# Mutating a minibinder against a scallop metallo-beta-lactamase domain protein

The target was metallo-beta-lactamase domain-containing protein 1-like isoform X2 from Pecten maximus, possibly a single domain of it: MYEVIILKEGYSQTEGPGHQKACGTITLLKGPKNIIVDTGNPWDKDLILKGLEDNGILPFEVRFIVGTSALSDKVGNLNLFTGAIQIIAGKIFHHENYYLHAFHQGIPYEIDDDVEVVPTAGHTGSDVSVIVRNTKLGTVAVTGKYVSYVN

The starting design was a 94-residue minibinder: PREAKTLAELKALKLKETATVDLDGDPVVLERELKPRAAFGISFGGSEISFVAVIDGDEATAYDYDSQDEVLEATVTSLEDFLDVLRRLRARLR

Computed backbone of the complex, before any changes:
Amino acid sequence: MYEVIILKEGYSQTEGPGHQKACGTITLLKGPKNIIVDTGNPWDKDLILKGLEDNGILPFEVRFIVGTSALSDKVGNLNLFTGAIQIIAGKIFHHENYYLHAFHQGIPYEIDDDVEVVPTAGHTGSDVSVIVRNTKLGTVAVTGKYVSYVN
Amino acid sequence: PREAKTLAELKALKLKETATVDLDGDPVVLERELKPRAAFGISFGGSEISFVAVIDGDEATAYDYDSQDEVLEATVTSLEDFLDVLRRLRARLR
């Protein structure tokens, strides 16, 4: 059973003409295969590591990294999780090994029986969301801007 | 660092505290990496940490420190079981 833990709540706000402040939400899916959805900005490193420590998880125990997009505020800490399978911008890879998956045909990638990575319309042509079933809160969708509860 | 003679002594280490175990006459250094879960950084021959092992109940999982890949799973219920894990990890360095 997966637990959905928000390590950092994202935000977006306009500061003036042509000037915006933003950061992506960083989500830990604690379960049989630990997953981080979006790795924030480079300066979020200590927040992520502290969040994992508080949840009793070593970085080595994160099995998957999912980037909901390849935007700069989603991919800032991929290097902390080099042992994980990374799913970003329509690519699935581990170290220098890349694996094809038909995201462009709308086909989900199943991490396990309860968790899948689903192509979604978004800021880029390769945006994904993570669907987590059988949580304490029912089915949860993690979309990069926020976490949505389906049940 | 003091020599640990039992698995319980290893599990009593505080975060970042070190102990040694005698592996067939060679000291192996273990550094506590996580609490309350039993996780240890493993150094052979006075070198840097080469592996990390996590013991959950009776199950141990070891990871290569640099690649972070899982390299070993074993049942560990005693120090002798853990010493067998260390032997297998040491063999991977050759």

The target site combined hydrophobic Leu58 and Phe60 with acidic Glu61 and accessible backbone groups. Binder Val52, Tyr63, Tyr65 and Gln68 gathered around Phe60, while binder Leu34 lay against target Gly56 and Leu58. Polar contacts ran from binder Arg37 to target Gly56 and Glu61, from binder Gln68 to the target backbone around Thr82, and from binder Asp69 to target His94 and His95.

All structures and effects were computed predictions, and nothing was measured in a laboratory. Each step mutated the reference, meaning the best binder so far, and was judged against it.

## Step 1: R37K and A39M

R37K in a binder loop and A39M in strand 3 made predicted binding much weaker. Arg37 had hydrogen-bonded to the target's Gly56 backbone and formed a salt bridge with its Glu61, while Ala39 had grazed target Leu58. The variant could not be placed reliably, leaving its contacts unknown.

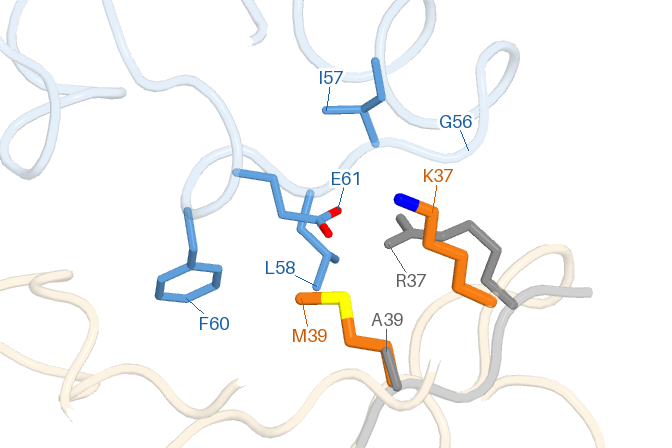
R37K and A39M overlaid on the earlier pose near target Gly56, Leu58 and Glu61, with old side chains gray, new ones orange and target residues blue. Dashes in these pictures mark polar contacts in a single prediction; some don't hold up in repeat predictions, and the text doesn't count them.

## Step 2: A39M

Alone, A39M was also predicted to be severely damaging. No dependable pose emerged, but the space beside target Leu58 may have been too small for methionine. This mutation was enough to account for the previous result.

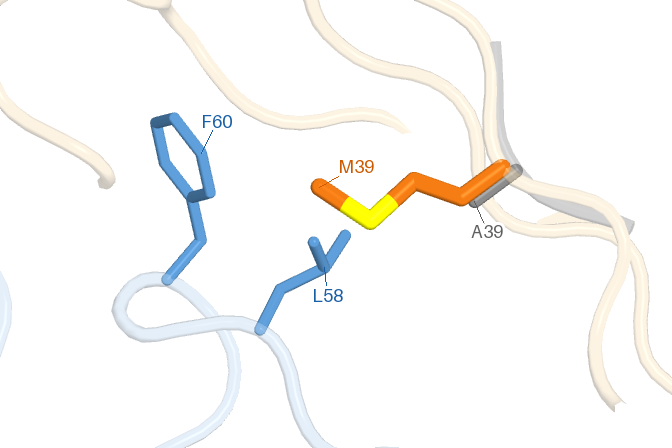
A39M overlaid on the earlier pose, with target Leu58 and Phe60.

## Step 3: R37K and D64L

Pairing R37K with D64L in strand 5 came out far behind in the prediction. Binder Asp64 had only brushed target Phe60, and the variant's placement was uncertain, so the contacts neither explained the loss nor assigned it to one mutation.

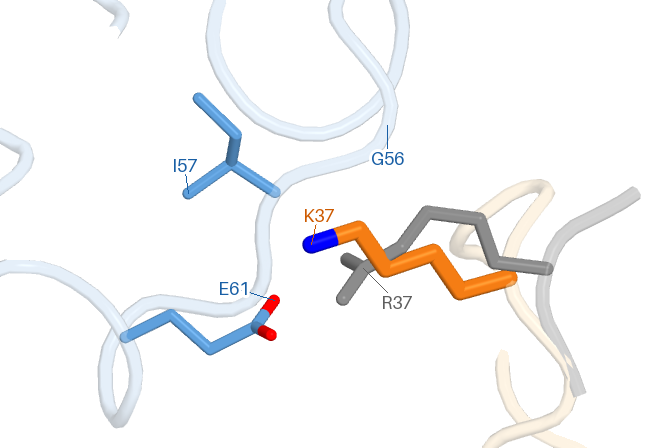
R37K overlaid on the earlier pose, with target Gly56, Ile57 and Glu61.

## Step 4: E17A and V52A

With E17A in strand 1 and V52A in strand 4, the modelled interaction got weaker. Binder Glu17 had made no lasting target contact, whereas Val52 had rested on target Phe60. Reduced hydrophobic cover of that ring was a plausible cause, though V52A was not isolated and no reliable pose was found.

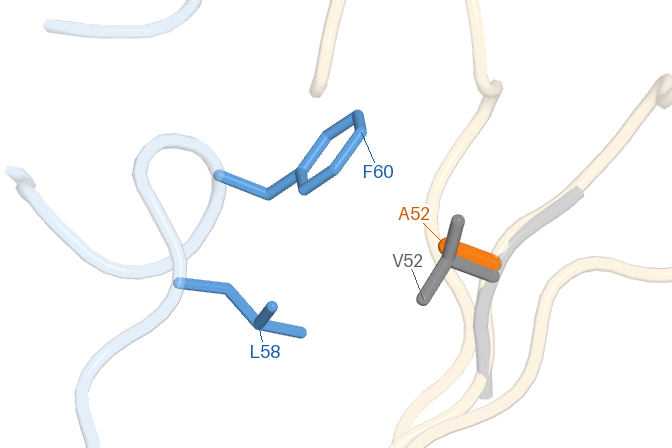
V52A overlaid on the earlier pose, with target Leu58 and Phe60.

## Step 5: L34Q and D69E

The loop mutations L34Q and D69E were predicted to diminish binding sharply. One put a polar amide where leucine had met target Gly56 and Leu58; the other lengthened the side chain that had bonded to target His94 and His95. Either could have mattered, and the pose was too uncertain to interpret.

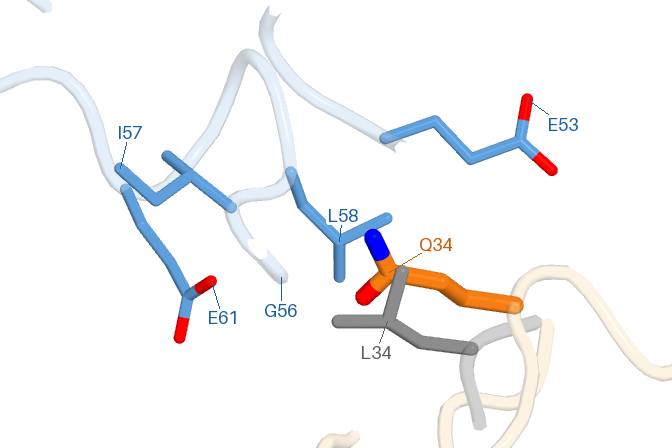
L34Q beside target Gly56, Ile57 and Leu58.

## Step 6: L15Q

L15Q was predicted to be tolerated, with binding about unchanged. Both side chains only skimmed target Glu53, suggesting that this loop position was peripheral. The starting design remained the reference.

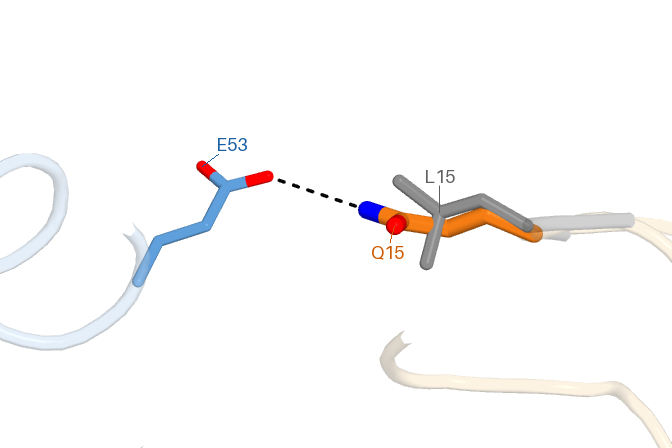
L15Q near target Glu53.

## Step 7: R37K and R88E

R37K combined with R88E in helix 2 made predicted binding stronger, and both entered the reference. Lys37 preserved the positive charge and the bonds to target Gly56 and Glu61, while Glu88 made no persistent target contact.

Elsewhere, binder Val54 settled against target Glu61, the backbone of binder Ser67 bonded to target Thr82, and binder Asp56 no longer held its negative charge near Glu61. These adjustments probably helped, but neither mutation could be credited alone.

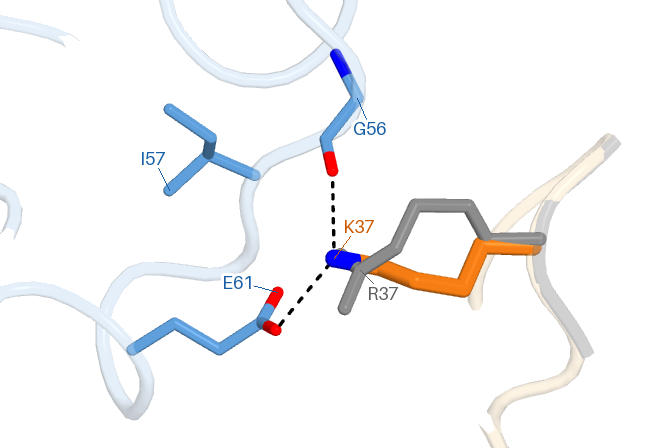
R37K with target Gly56, Ile57 and Glu61.

## Step 8: E33W and G41A

E33W in a loop and G41A in strand 3 came out ahead in the prediction and were kept. Glu33 had lightly touched target Leu58; Trp33 also brushed target Phe60. Position 41 had no steady contact before or after. Such faint contacts explained little, although alanine may have steadied the strand by limiting backbone freedom.

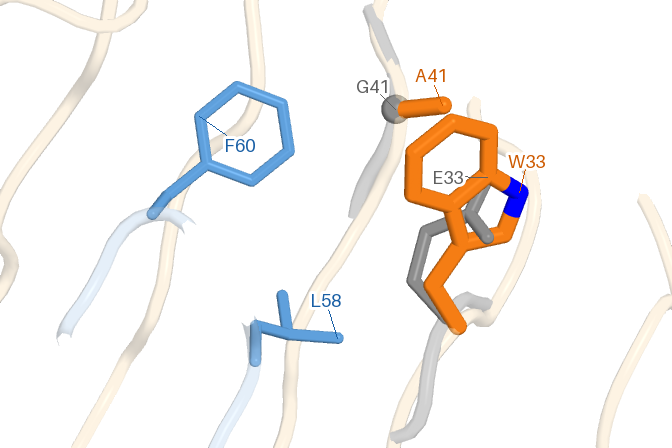
E33W and G41A with target Leu58 and Phe60.

## Step 9: K37N and V54L

The modelled interaction got far weaker with K37N and the strand 4 mutation V54L. Both original residues had contacted target Glu61. Short, neutral asparagine could not replace lysine's salt bridge, and leucine may have crowded the site, but there was no trustworthy pose to check.

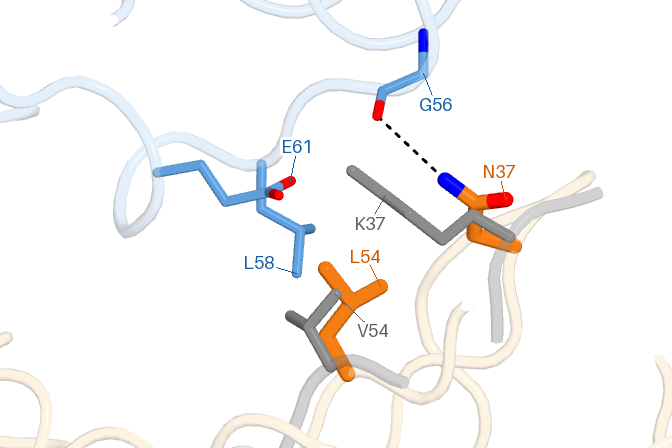
V54L and K37N with target Gly56, Leu58 and Glu61.

## Step 10: Y65N and S67M

Y65N and S67M, in the same loop, were predicted to be very damaging. Tyr65 had leaned on target Phe60, and the Ser67 backbone had bonded to target Thr82. Lost aromatic packing or a disturbed loop could have been responsible; the new contacts could not be established.

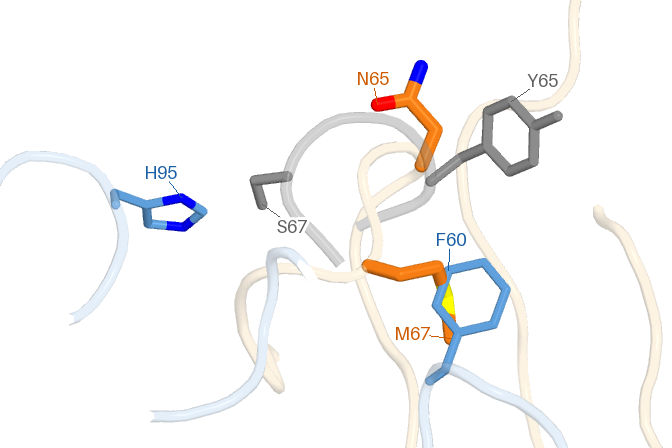
S67M and Y65N overlaid on the earlier pose, with target Phe60 and His95.

## Step 11: L34E

Predicted binding was much weaker after L34E alone. Glutamate kept leucine's contact with target Gly56 but lost the one with Leu58. A carboxylate is costly to withdraw from water, which probably made it a poor partner for this hydrophobic patch.

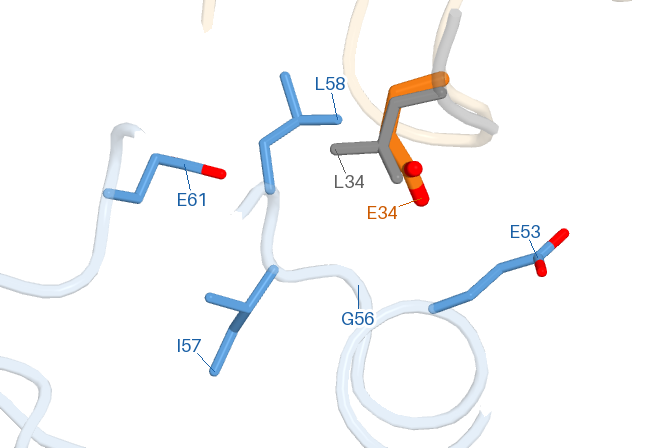
L34E beside target Gly56, Ile57 and Leu58.

## Step 12: K37R and D69N

The reversion K37R, together with D69N, came out behind in the prediction. Arginine retained lysine's bonds to target Gly56 and Glu61. Asn69 still bonded to target His94 but lost aspartate's hydrogen bond and packing with His95, which bonded instead to the binder's Ser67 backbone. The histidines may have preferred aspartate, though the reversion could also have contributed.

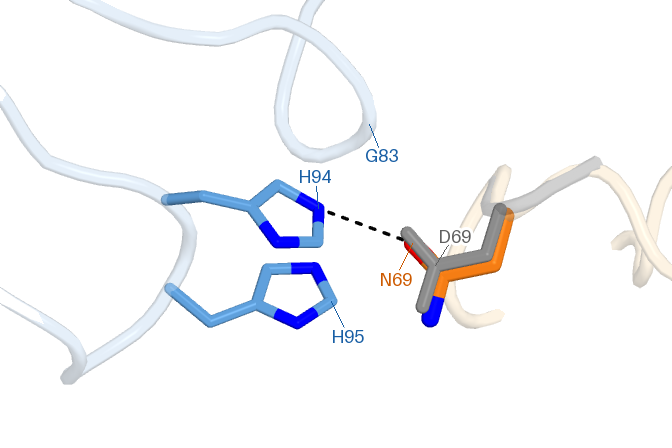
D69N with target Gly83, His94 and His95.

## Step 13: P36V

The loop mutation P36V was predicted to boost binding and joined the reference. Proline had made no stable contact, and valine only grazed target Gly56, but binder Leu34 now also packed against target Ile57. Removing proline's backbone constraint may have let the loop fit more closely.

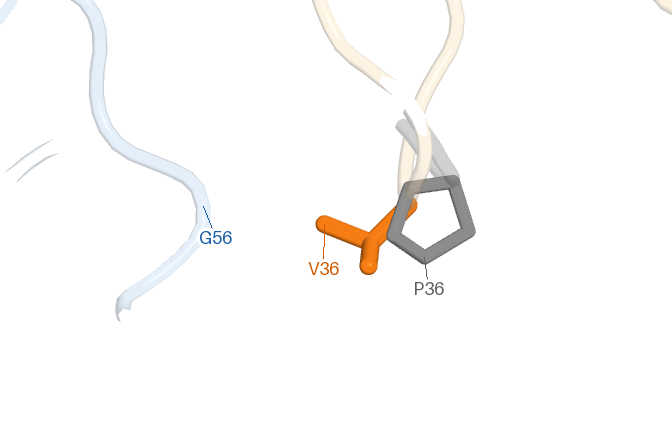
P36V near target Gly56.

## Step 14: L15F and Y65W

Enlarging two loop residues through L15F and Y65W left predicted binding far weaker. Position 15 still skimmed target Glu53, and position 65 still lay on target Phe60. These unchanged partners did not explain the decline.

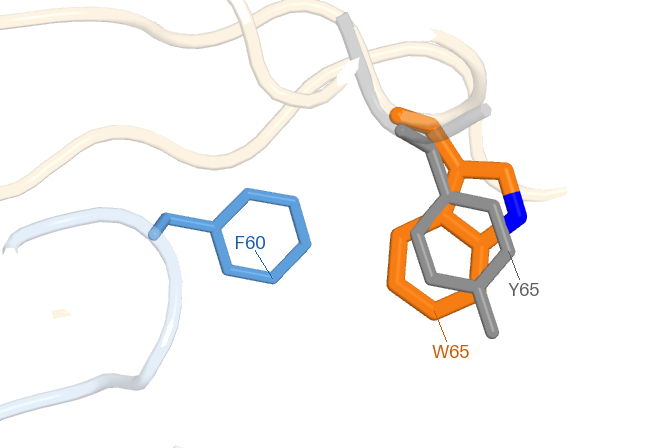
Y65W beside target Phe60.

## Step 15: L34N and Q68E

L34N and Q68E, both in loops, were predicted to diminish binding greatly. Asn34 only brushed target Gly56, Ile57 and Leu58, where leucine had packed. Glu68 kept its contacts with target Phe60 and the Thr82 backbone and gained a bond to that threonine's side chain, but lost the bond to the target's Leu80 backbone. Binder Ser67 also released Thr82.

Unlike glutamine, charged glutamate cannot donate a side-chain hydrogen bond, so both poorer packing and altered bonding may have contributed.

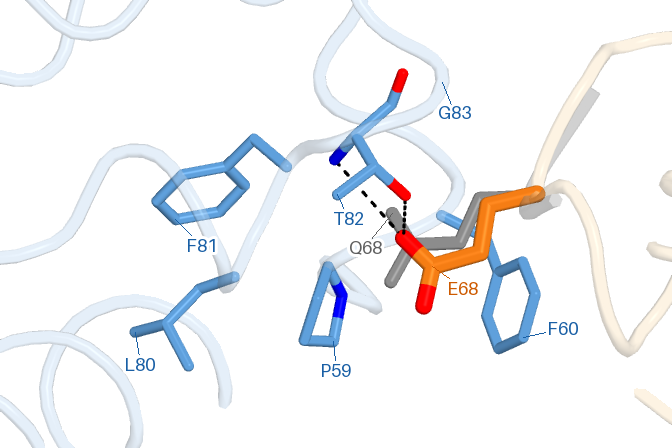
Q68E with target Phe60, Leu80 and Thr82.

## Step 16: L34Y and D66S

The loop pair L34Y and D66S fell far behind in the prediction. Tyr34 lay against target Leu58 and Pro59, giving up Gly56 and Ile57, while position 66 still grazed target Thr82. Binder Val54 and Tyr65 lost their packing against target Glu61 and Phe60, respectively, suggesting that the bulky ring may have shifted the interface.

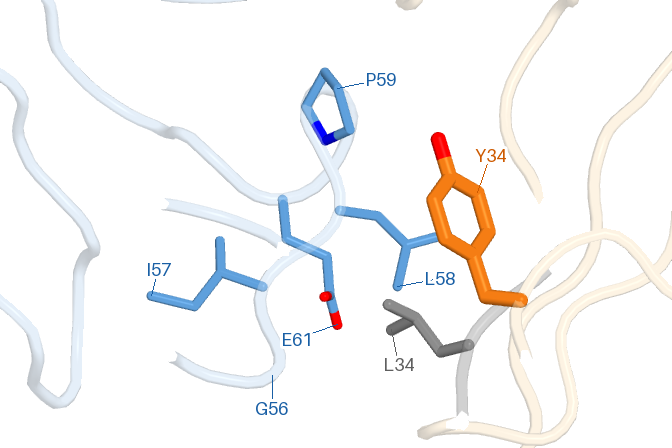
L34Y with target Gly56, Ile57, Leu58 and Pro59.

## Step 17: K37L

By itself, K37L made the modelled interaction much weaker. Leucine merely brushed target Gly56, losing both the backbone hydrogen bond there and the salt bridge to target Glu61. This pointed to lysine's charged tip as an important anchor.

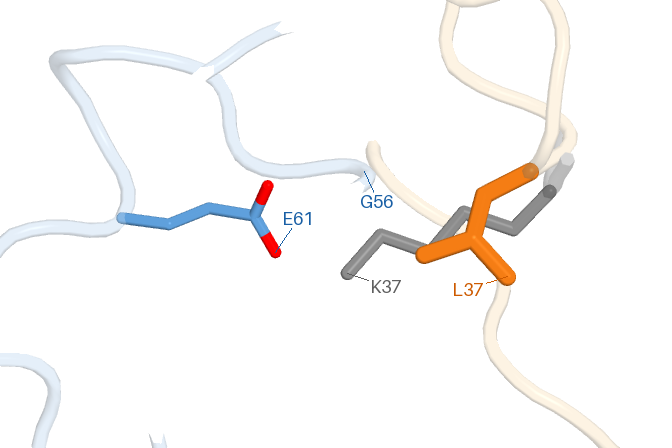
K37L with target Gly56 and Glu61.

## Step 18: A39H and Y65L

A39H with Y65L was predicted to be highly damaging. Where alanine had hardly reached target Leu58, His39 packed against Leu58 and Glu61 and hydrogen-bonded to the latter. Leu65 stayed on target Phe60, and binder Gln68 gained a bond to the target's Gly83 backbone.

However, binder Lys37 lost its bonds to target Gly56 and Glu61, and binder Val54 left Glu61. Histidine may have displaced more valuable contacts than it supplied, consistent with A39M, although Y65L could have shared responsibility.

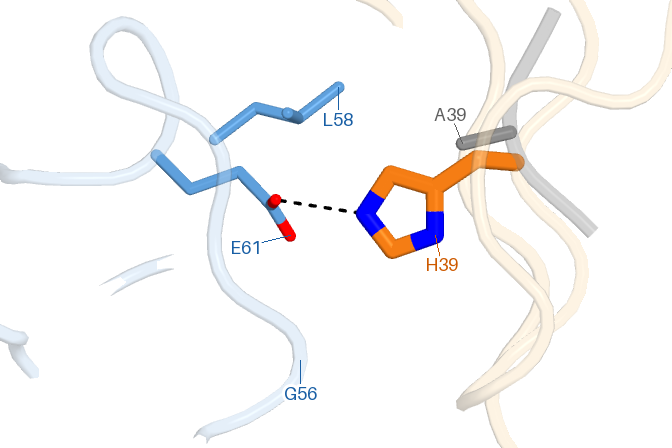
A39H with target Gly56, Leu58 and Glu61.

## The design with E33W, P36V, R37K, G41A and R88E

The best design came from step 13, with predicted binding far stronger than at the start and a confidently modelled interface: PREAKTLAELKALKLKETATVDLDGDPVVLERWLKVKAAFAISFGGSEISFVAVIDGDEATAYDYDSQDEVLEATVTSLEDFLDVLRELRARLR

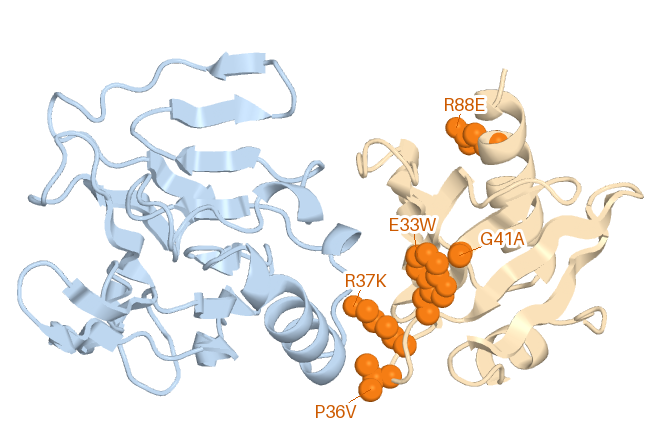
The final complex, with the target pale blue, the binder pale orange and side chains that differ from the start as orange spheres.

## What the target wanted from a binder

The predictions favored a medium-sized aliphatic residue at binder position 34, lying along target Gly56 to Leu58, and a long, positively charged one at 37, reaching target Gly56 and Glu61. They also favored small alanine at 39 and valine over proline at 36. Single mutations supported each of these preferences.

Other preferences rested on contacts or paired mutations and were less certain. Binder Val52, Tyr63 and Tyr65 gave target Phe60 a hydrophobic and aromatic surround, and binder Val54 packed against target Glu61. The binder's Ser67 backbone and Gln68 amide supplied hydrogen bonds around target Leu80 and Thr82, while its short, acidic Asp69 engaged target His94 and His95.

The predictions argued against polar, charged or bulky aromatic residues at binder position 34, neutral ones at 37 and large ones at 39. More tentatively, they discouraged trimming Val52 or replacing Tyr65, Gln68 or Asp69, even with chemically similar side chains.